Designing an antibody Fv against a Desulfobacter sulfur relay protein

This site poses a problem of charge. Lysines and an arginine crowd a short stretch of helix and loop, with a glutamate and some hydrophobic side chains among them, so a binder must accommodate both signs of charge at close quarters. The target is a TusE/DsrC/DsvC family sulfur relay protein from Desulfobacter. All structures and binding effects here are computed, not measured.

Target sequence: MATLEFNGKTFEIDEDGFLLDYNMYNEEWVKYVQTQEGIDEMTDEHWKLVEVLQDYYEKNGIAPMVRVLSKLTKFKLKHIYELFPSGPGKGACKMAGLPKPTGCV

Starting Fv: VH: EVKLLESGGGLVQPGGSLKLSCAASGFDVNDYDMNWVRQAPGKGLEWIGEIRKGGTKINYTPSLKDKFIISRDNAKNTLYLQMIKVRSEDTALYYCVREDSDGNGLASWGQGTLVTVSA VL: QAVVTQESALTTSPGETVTLTCRSSTGAGMEDVLVNWVQEKPDHLFTGLIGGTDTRLPGVPARFSGSLIGDKAALTITGAQTEDEAIYFCALDYKKTTVFGGGTKLTVL

The predicted pose of the binder on its target:
């Protein structure tokens, strides 16, 4: 457990930098992860990925497997890595405010 | 009907260069992710790289990144593979591959063009 | 770096169900990759069968299906036909790259 400050906001994170409380997700969290990923500008495709992840998590309580995420977004894995260099877990799930993925089932 | 025709293969000396072409018909090359794949004699398949639809993003097999340049000419509906300082291990059939419209898989393949690197 | 392993050869008979498998030697779970299956028939005639691990590509007969079984990806041919005699390659999409397996020669007798 650790505390992160970014742009005047305080976030509680796990040892891998994931939010401990999904409800702490906000615009400053997105800007923080955007900076860490080296994303110059958030595009509609970035937001589609984040929003699909959030919708799935809110309904199911876990992050989707890569295969499921790819089907829901219609983004192939290489495209997800182009959008989020750290990948669907450490990049996109983290930005979406999801807890560290522990497995998809 | 989707068709892919590779050309430009042939005999080349070690250290030389060669530019392969893939003429496409039945679809616009800019609307699909396009790939190059090769198969050396008696070997399996090796993915070289892809050029993303609608843009200039190119992904390569890391060990091959400095040996090949993929490009696309939308006006000619043609995909290219520039080979740089070829070596004997570059002897192979070279295939142009179009992904399906949803980008799920390696749907359509050309017949290949043979590159032989020999002194 | 990743080595993708497939059976070297399998033999089946017309009407039988046969399963070809594909796994990564790096120990990366198949849930972290997407799997493609490609068929090679004589004179280098390649056709894509499956993408996204379990999505049948357009025009591919319904007898072909893709799945995950344990730590392996699988291509199942339900009711094999003589024209299914071919070499089958799997290819793993991982991060920004694609890596092919060595191929499985399927004989249908």
């Amino acid at each position: 457990m650790a505390t992160l400050e970014f742009n005047g906001k305080t976030f509680e994170i796990d040892e891998d930098g994931f939010l401990l409380d999904y409800n702490m997700y906000n615009e400053e969290w997105v800007k923080y992860v955007q900076t860490q990923e080296g994303i110059d500008e958030m595009t509609d495709e970035h937001w589609k990925l984040v929003e699909v992840l959030q919708d799935y998590y809110e309904k199911n309580g876990i992050a989707p497997m890569v295969r499921v995420l790819s089907k829901l977004t219609k983004f192939k894995l290489k495209h997800i890595y182009e959008l989020f260099p750290s990948g669907p877990g450490k990049g996109a799930c983290k930005m979406a405010g999801l807890p560290k993925p522990t497995g998809c089932v | 009907e989707v068709k892919l025709l590779e050309s430009g293969g042939g005999l080349v000396q070690p250290g030389g260069s060669l530019k392969l072409s893939c003429a496409a018909s039945g679809f616009d090359v800019n609307d699909y992710d396009m790939n190059w794949v090769r198969q050396a004699p008696g070997k399996g398949l090796e993915w070289i790289g892809e050029i993303r639809k609608g843009g200039t993003k190119i992904n390569y097999t890391p060990s091959l990144k400095d040996k090949f340049i993929i490009s696309r000419d939308n006006a000619k509906n043609t995909l290219y593979l520039q080979m740089i300082k070829v070596r004997s291990e570059d002897t192979a059939l070279y295939y142009c591959v179009r992904e399906d419209s949803d980008g799920n898989g390696l749907a359509s393949w050309g017949q290949g063009t043979l590159v032989t690197v020999s002194a | 770096q990743a080595v993708v392993t497939q059976e070297s050869a399998l033999t089946t008979s017309p009407g039988e169900t046969v399963t070809l498998t594909c796994r990564s030697s790096t120990g990366a779970g198949m849930e972290d990759v997407l799997v493609n299956w490609v068929q090679e028939k004589p004179d280098h005639l390649f056709t894509g069968l499956i993408g996204g691990t379990d999505t049948r590509l357009p025009g591919v007969p319904a007898r072909f299906s893709g799945s995950l079984i344990g730590d392996k990806a699988a291509l199942t041919i339900t009711g094999a036909q003589t024209e299914d005699e071919a070499i089958y390659f799997c290819a793993l999409d991982y991060k920004k790259t694609t890596v092919f397996g060595g191929g499985t020669k399927l004989t249908v007798l």

Numbering is sequential along each chain. Binder residues carry VH or VL; all others belong to the target. At the start, VH Asp33, Glu50 and Glu99 surround target Lys76, VL Asp93 pairs with Lys78, VL Asp54 with Arg67 and Lys71, and VH Arg52 with Glu82. Each design is compared with the template, the best sequence up to that point.

Design 1. With the starting Fv as the baseline, VL Y94L+K96S raises predicted affinity. Both lie in CDR-L3. VL Tyr94 only grazes Leu77, and leucine grazes Leu77 and Lys78. VL Lys96 rests against Tyr81 and Glu82, whereas serine just reaches Lys78. The VL Thr97 backbone gains a hydrogen bond to Lys78, while VH Asn59 loses its bond to Glu82. Removing positive charge near Lys78 may help, although neither substitution is isolated. This design becomes the template.

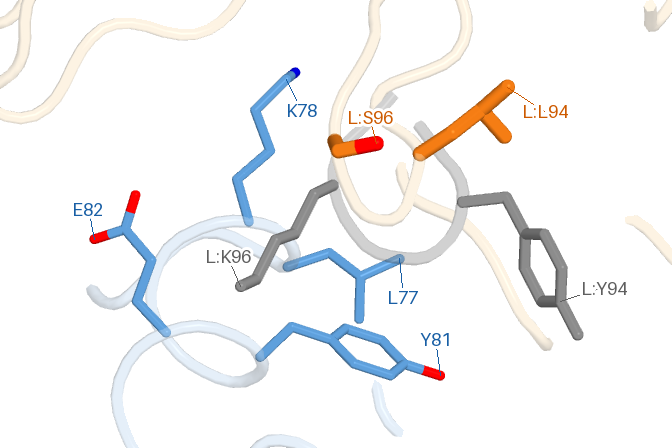
VL K96S and Y94L, with old side chains in gray, new ones in orange, and target Leu77, Lys78, Tyr81 and Glu82 in blue. In every panel, a dashed line is a polar contact in that particular model; the text follows the consensus of the predictions, so the two can differ.

Design 2. Relative to the template, VH E50R + VL L34E+L94I is predicted to bind much worse. In CDR-H2, arginine replaces the VH Glu50 salt bridge to Lys76 with a positive charge beside Lys78. In CDR-L1, VL Glu34 bridges to Lys76 and hydrogen-bonds to Ser70, but gives up the leucine's packing against Val66 and Arg67. VL Ile94 makes no stable contact. Charge reversal and lost packing are both plausible causes, and the template stays.

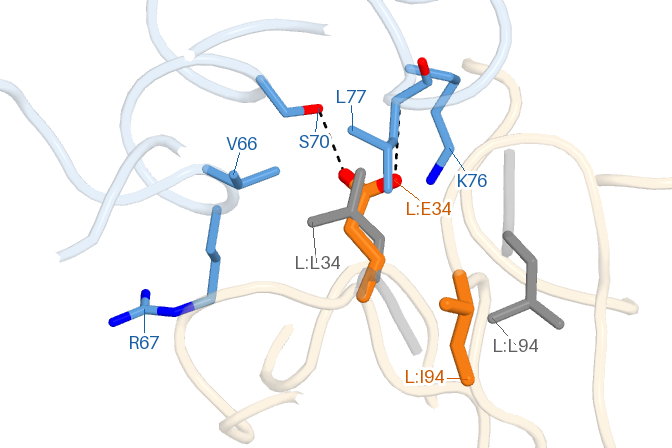
VL L34E and L94I with target Val66, Arg67, Ser70, Lys76 and Leu77.

Design 3. The VL D54F+D93A mutant looks like a large step backward in the model. Phenylalanine in CDR-L2 lies against Arg67 but cannot keep the aspartate's salt bridges to Arg67 and Lys71. Alanine in CDR-L3 likewise gives up the bridge to Lys78. Nonpolar contact appears to be a poor exchange for charge pairing, though the cost cannot be divided between the positions. Neither substitution is kept.

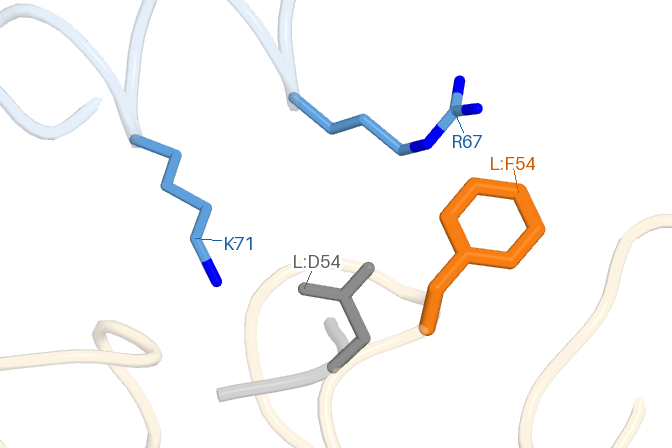
VL D54F with target Arg67 and Lys71.

Design 4. The expectation is that VH R52K+N104H weakens binding. VH Lys52 keeps the salt bridge to Glu82 but loses the arginine's packing against Lys76 and His79. In CDR-H3, VH His104 hydrogen-bonds to the Lys74 backbone and lies along Lys74, Phe75 and Lys76, where asparagine has no stable contact. VH Asp102 meanwhile loses its packing against Lys74. The broad guanidinium group may offer more than charge, or the histidine may disturb its loop. The template stands.

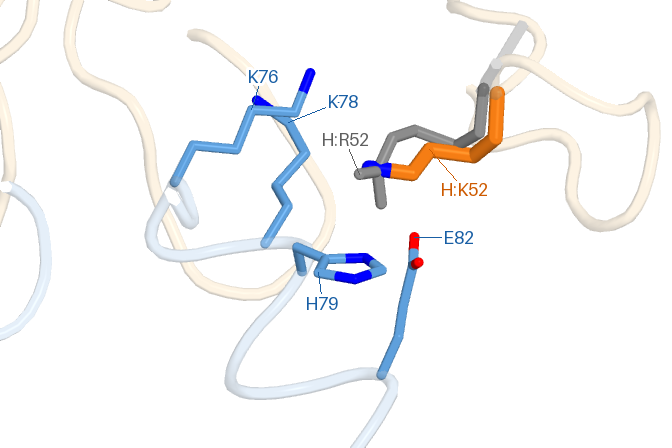
VH R52K with target Lys76, Lys78, His79 and Glu82.

Design 5. VL E31G+D32E+T97H in the binder is predicted to be on par with the template. In CDR-L1, glycine gives up the packing of VL Glu31 against Met65, and VL Glu32 trades the aspartate's contact with Cys104 for glancing ones nearby. VL His97 loses the backbone hydrogen bond to Lys78. These contacts seem dispensable here, unless the effects cancel. Nothing is carried forward.

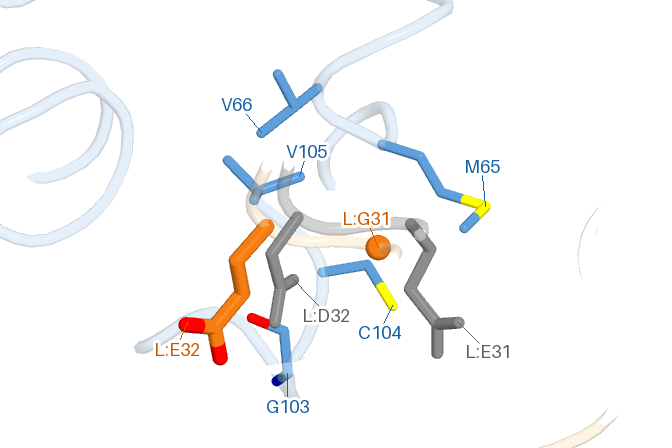
VL D32E and E31G with target Met65, Val66, Gly103, Cys104 and Val105.

Design 6. If VH S101T+D102Y + VL L94V is engineered into the template, the target is expected to find it an essentially unchanged partner. VH position 101 makes no stable contact either way, and VL Val94 still brushes Leu77. VH Tyr102 abandons the aspartate's salt bridge to Lys74, which suggests that this CDR-H3 pairing contributes little. The template is retained.

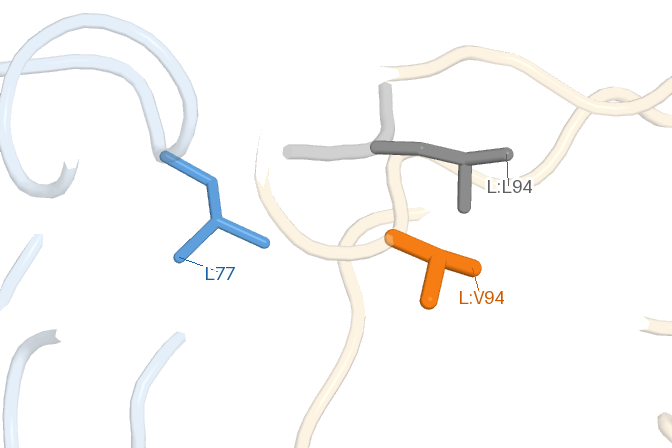
VL L94V with target Leu77.

Design 7. With the template as the baseline, VH D102F + VL D54F+K95H sharply lowers predicted affinity. The complex cannot be modelled reliably, so the new contacts are unknown. The replaced residues pair with Lys74, pair with Arg67 and Lys71, and rest against Tyr81, respectively. Because an aromatic ring at VH 102 is tolerated in design 6, suspicion falls more on VL D54F, shared with design 3, though VL K95H may contribute. The design is set aside.

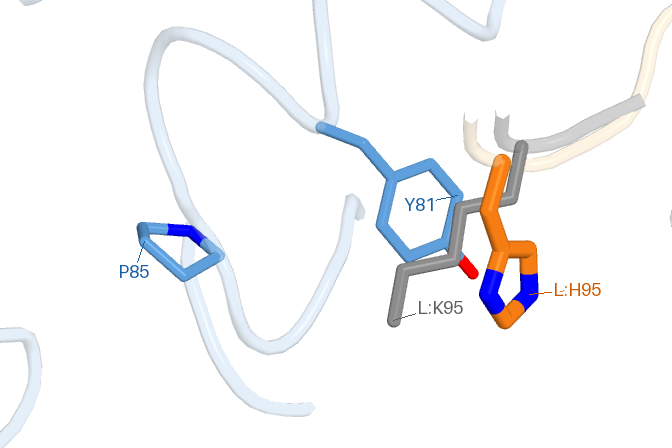
VL K95H with target Tyr81 and Pro85.

Design 8. Relative to the template, VH V29F + VL D93E is predicted to bind better. VL Glu93 preserves the salt bridge to Lys78 with an extra methylene, which may let it meet the lysine more comfortably. VH position 29, in CDR-H1, has no stable target contact before or after, so any effect there is presumably indirect. The contacts do not establish which substitution matters. Both enter the new template.

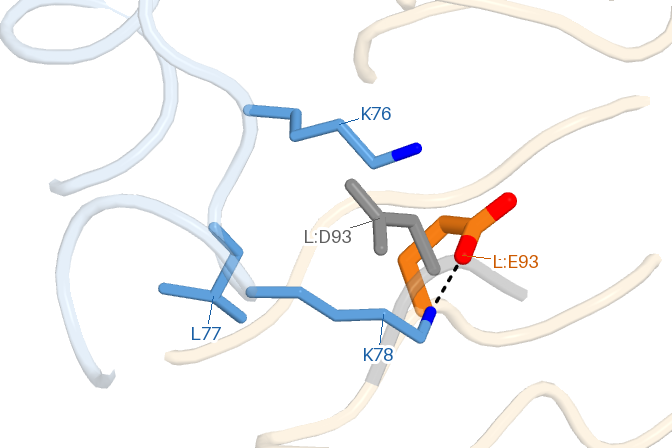
VL D93E with target Lys76, Leu77 and Lys78.

Design 9. The VH K57I + VL D32E mutant looks like a major setback for predicted binding. In CDR-H2, isoleucine lies against Glu82 just as VH Lys57 does, but offers that carboxylate no polar partner. VL Glu32 adds only faint contacts with Cys104 and Val105. Since VL D32E also appears in the neutral design 5, the isoleucine is the likelier cause. The template stays.

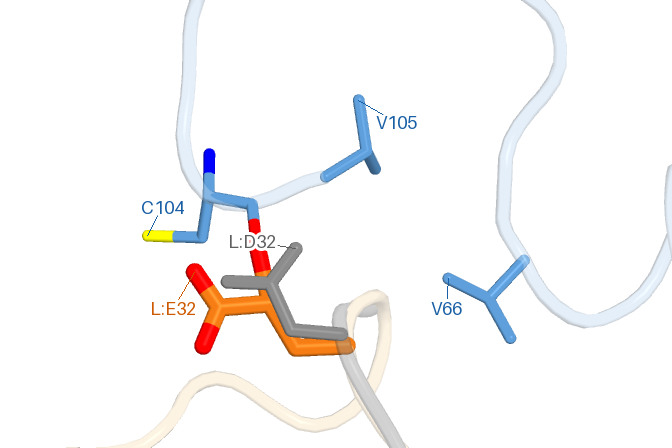
VL D32E with target Val66, Cys104 and Val105.

Design 10. The prediction is that VH K57T + VL D32E+T98D leaves binding about the same. VH Thr57 hydrogen-bonds to Glu82, and VL Glu32 settles against Val105. In CDR-L3, VL Asp98 turns the threonine's hydrogen bond to Lys78 into a salt bridge, but VL Glu93 loses its own bridge to that lysine. Set beside design 9, this suggests that a polar group at VH 57 can stand in for lysine, unless VL Asp98 masks a cost. None is adopted.

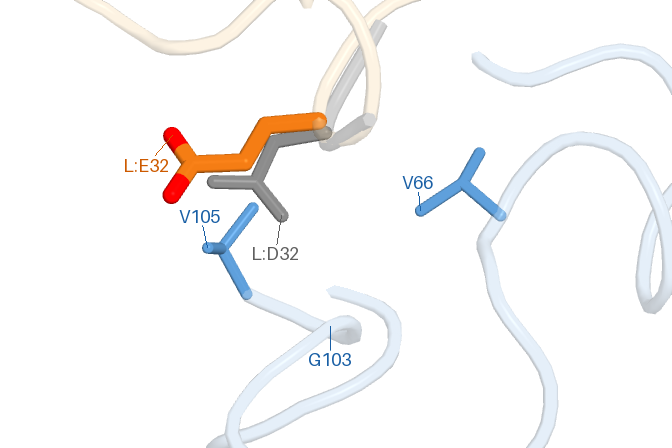
VL D32E with target Val66, Gly103 and Val105.

Design 11. VH K57I + VL T97H in the binder is likely, by computation, to make a far poorer partner than the template. Isoleucine again sits against Glu82, and VL His97 again loses the backbone hydrogen bond to Lys78. The histidine is tolerated in design 5, on the earlier template, whereas both designs containing VH Ile57 fare badly. This strengthens the inference that a hydrocarbon side chain suits Glu82 poorly. Both substitutions are dropped.

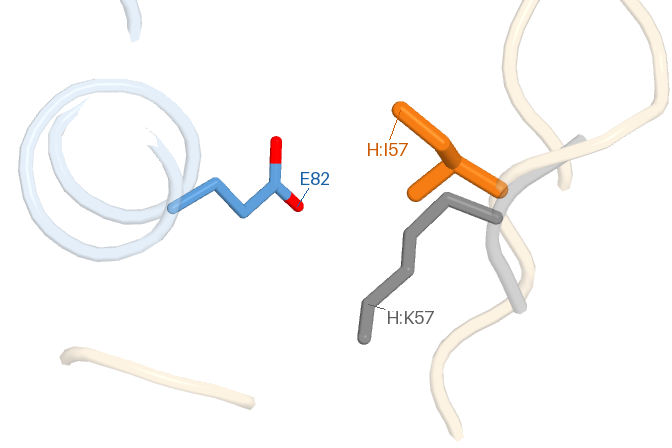
VH K57I with target Glu82.

Design 12. If VL S96L+T97G is engineered into the template, the target is predicted to find it a much looser partner. VL Leu96 loses the serine's slight contact with Lys78, and VL Gly97 loses the backbone hydrogen bond. Packing also lapses between VH Glu50 and Lys78, VH Arg52 and Lys76, and VL Leu34 and Leu77. Design 5 tolerates losing that hydrogen bond, so a change in the shape or flexibility of CDR-L3 seems the better explanation. The template holds.

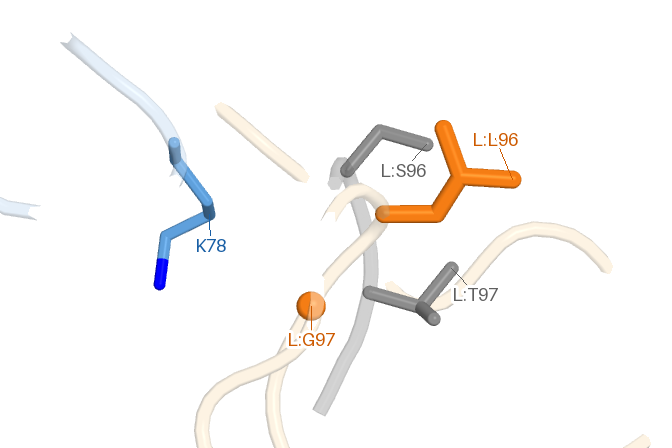
VL T97G and S96L with target Lys78.

Design 13. With the template as the baseline, VH N104D + VL T53D lowers computed affinity. VH position 104 shifts from grazing Ser70 to grazing Lys76, and VL Asp53 in CDR-L2 lies against Arg67 as the threonine does. Neither new carboxylate forms a salt bridge. Each may pay to shed water, or repel neighboring binder acids, without gaining a partner. Neither is kept.

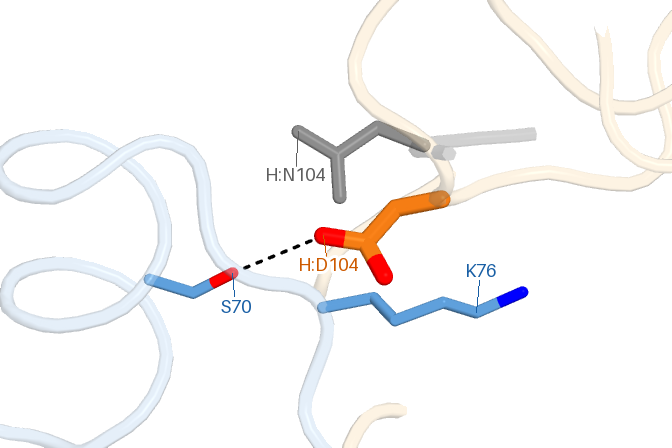
VH N104D with target Ser70 and Lys76.

Design 14. Relative to the template, VH E99Q+G103A is expected to bind about the same. In CDR-H3, glutamine converts the VH Glu99 salt bridge with Lys76 into a hydrogen bond. VH Ala103 loses the glycine's slight contact with Lys76, while VH Asn104 now meets that lysine and hydrogen-bonds to the Lys74 backbone. Other acids around Lys76 may cushion the lost charge, or the new contacts may offset it. The template is unchanged.

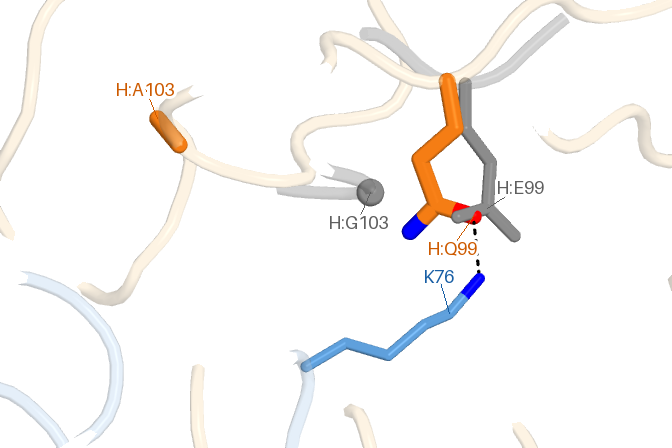
VH E99Q and G103A with target Lys76.

Design 15. The VH G103A + VL D32E+T98D mutant looks like an improvement in predicted binding. VL Asp98 forms a salt bridge to Lys78, and this time VL Glu93 keeps its own. VH Ala103 makes no stable contact, but VH Glu99 and Asn104 now lie against Lys76. VL Glu32 only brushes Leu77 and Val105. Each substitution also appears in a neutral design, so the gain belongs to the combination, which becomes the template.

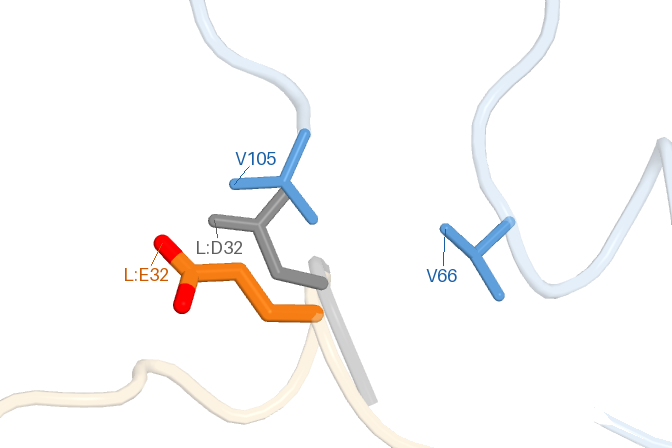
VL D32E with target Val66 and Val105.

Design 15 is the best overall, with a confidently modelled interface and predicted binding far better than the start. It carries VH V29F+G103A and VL D32E+D93E+Y94L+K96S+T98D.

Final Fv: VH: EVKLLESGGGLVQPGGSLKLSCAASGFDFNDYDMNWVRQAPGKGLEWIGEIRKGGTKINYTPSLKDKFIISRDNAKNTLYLQMIKVRSEDTALYYCVREDSDANGLASWGQGTLVTVSA VL: QAVVTQESALTTSPGETVTLTCRSSTGAGMEEVLVNWVQEKPDHLFTGLIGGTDTRLPGVPARFSGSLIGDKAALTITGAQTEDEAIYFCALELKSTDVFGGGTKLTVL

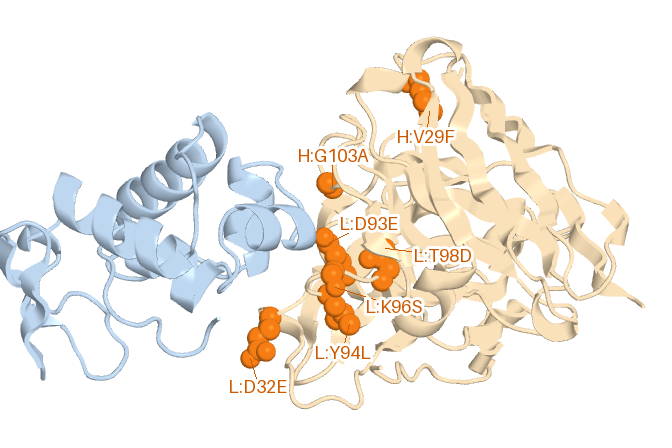
The whole final complex, with the target in pale blue, the binder in pale orange, and side chains that differ from the start as orange spheres.

The predictions favor carboxylates placed where they can pair with the target's basic residues. Lys78 takes VL Glu93 and Asp98, with VH Trp47 alongside. Lys76 takes VH Asp33 and Glu50, plus glutamate or possibly glutamine at VH 99. Arg67 and Lys71 take VL Asp54. Around this core, the favored designs keep VL Leu34 against Val66 and Leu77, VL Lys95 against Tyr81, and arginine at VH 52 with a polar side chain at VH 57 facing Glu82. Since every design changes several positions, these preferences remain inferences. The predictions argue against positive charge at VH 50, nonpolar replacements for the acids at VL 54 and 93, isoleucine beside Glu82, leucine and glycine together at VL 96 and 97, and added acids that find no partner.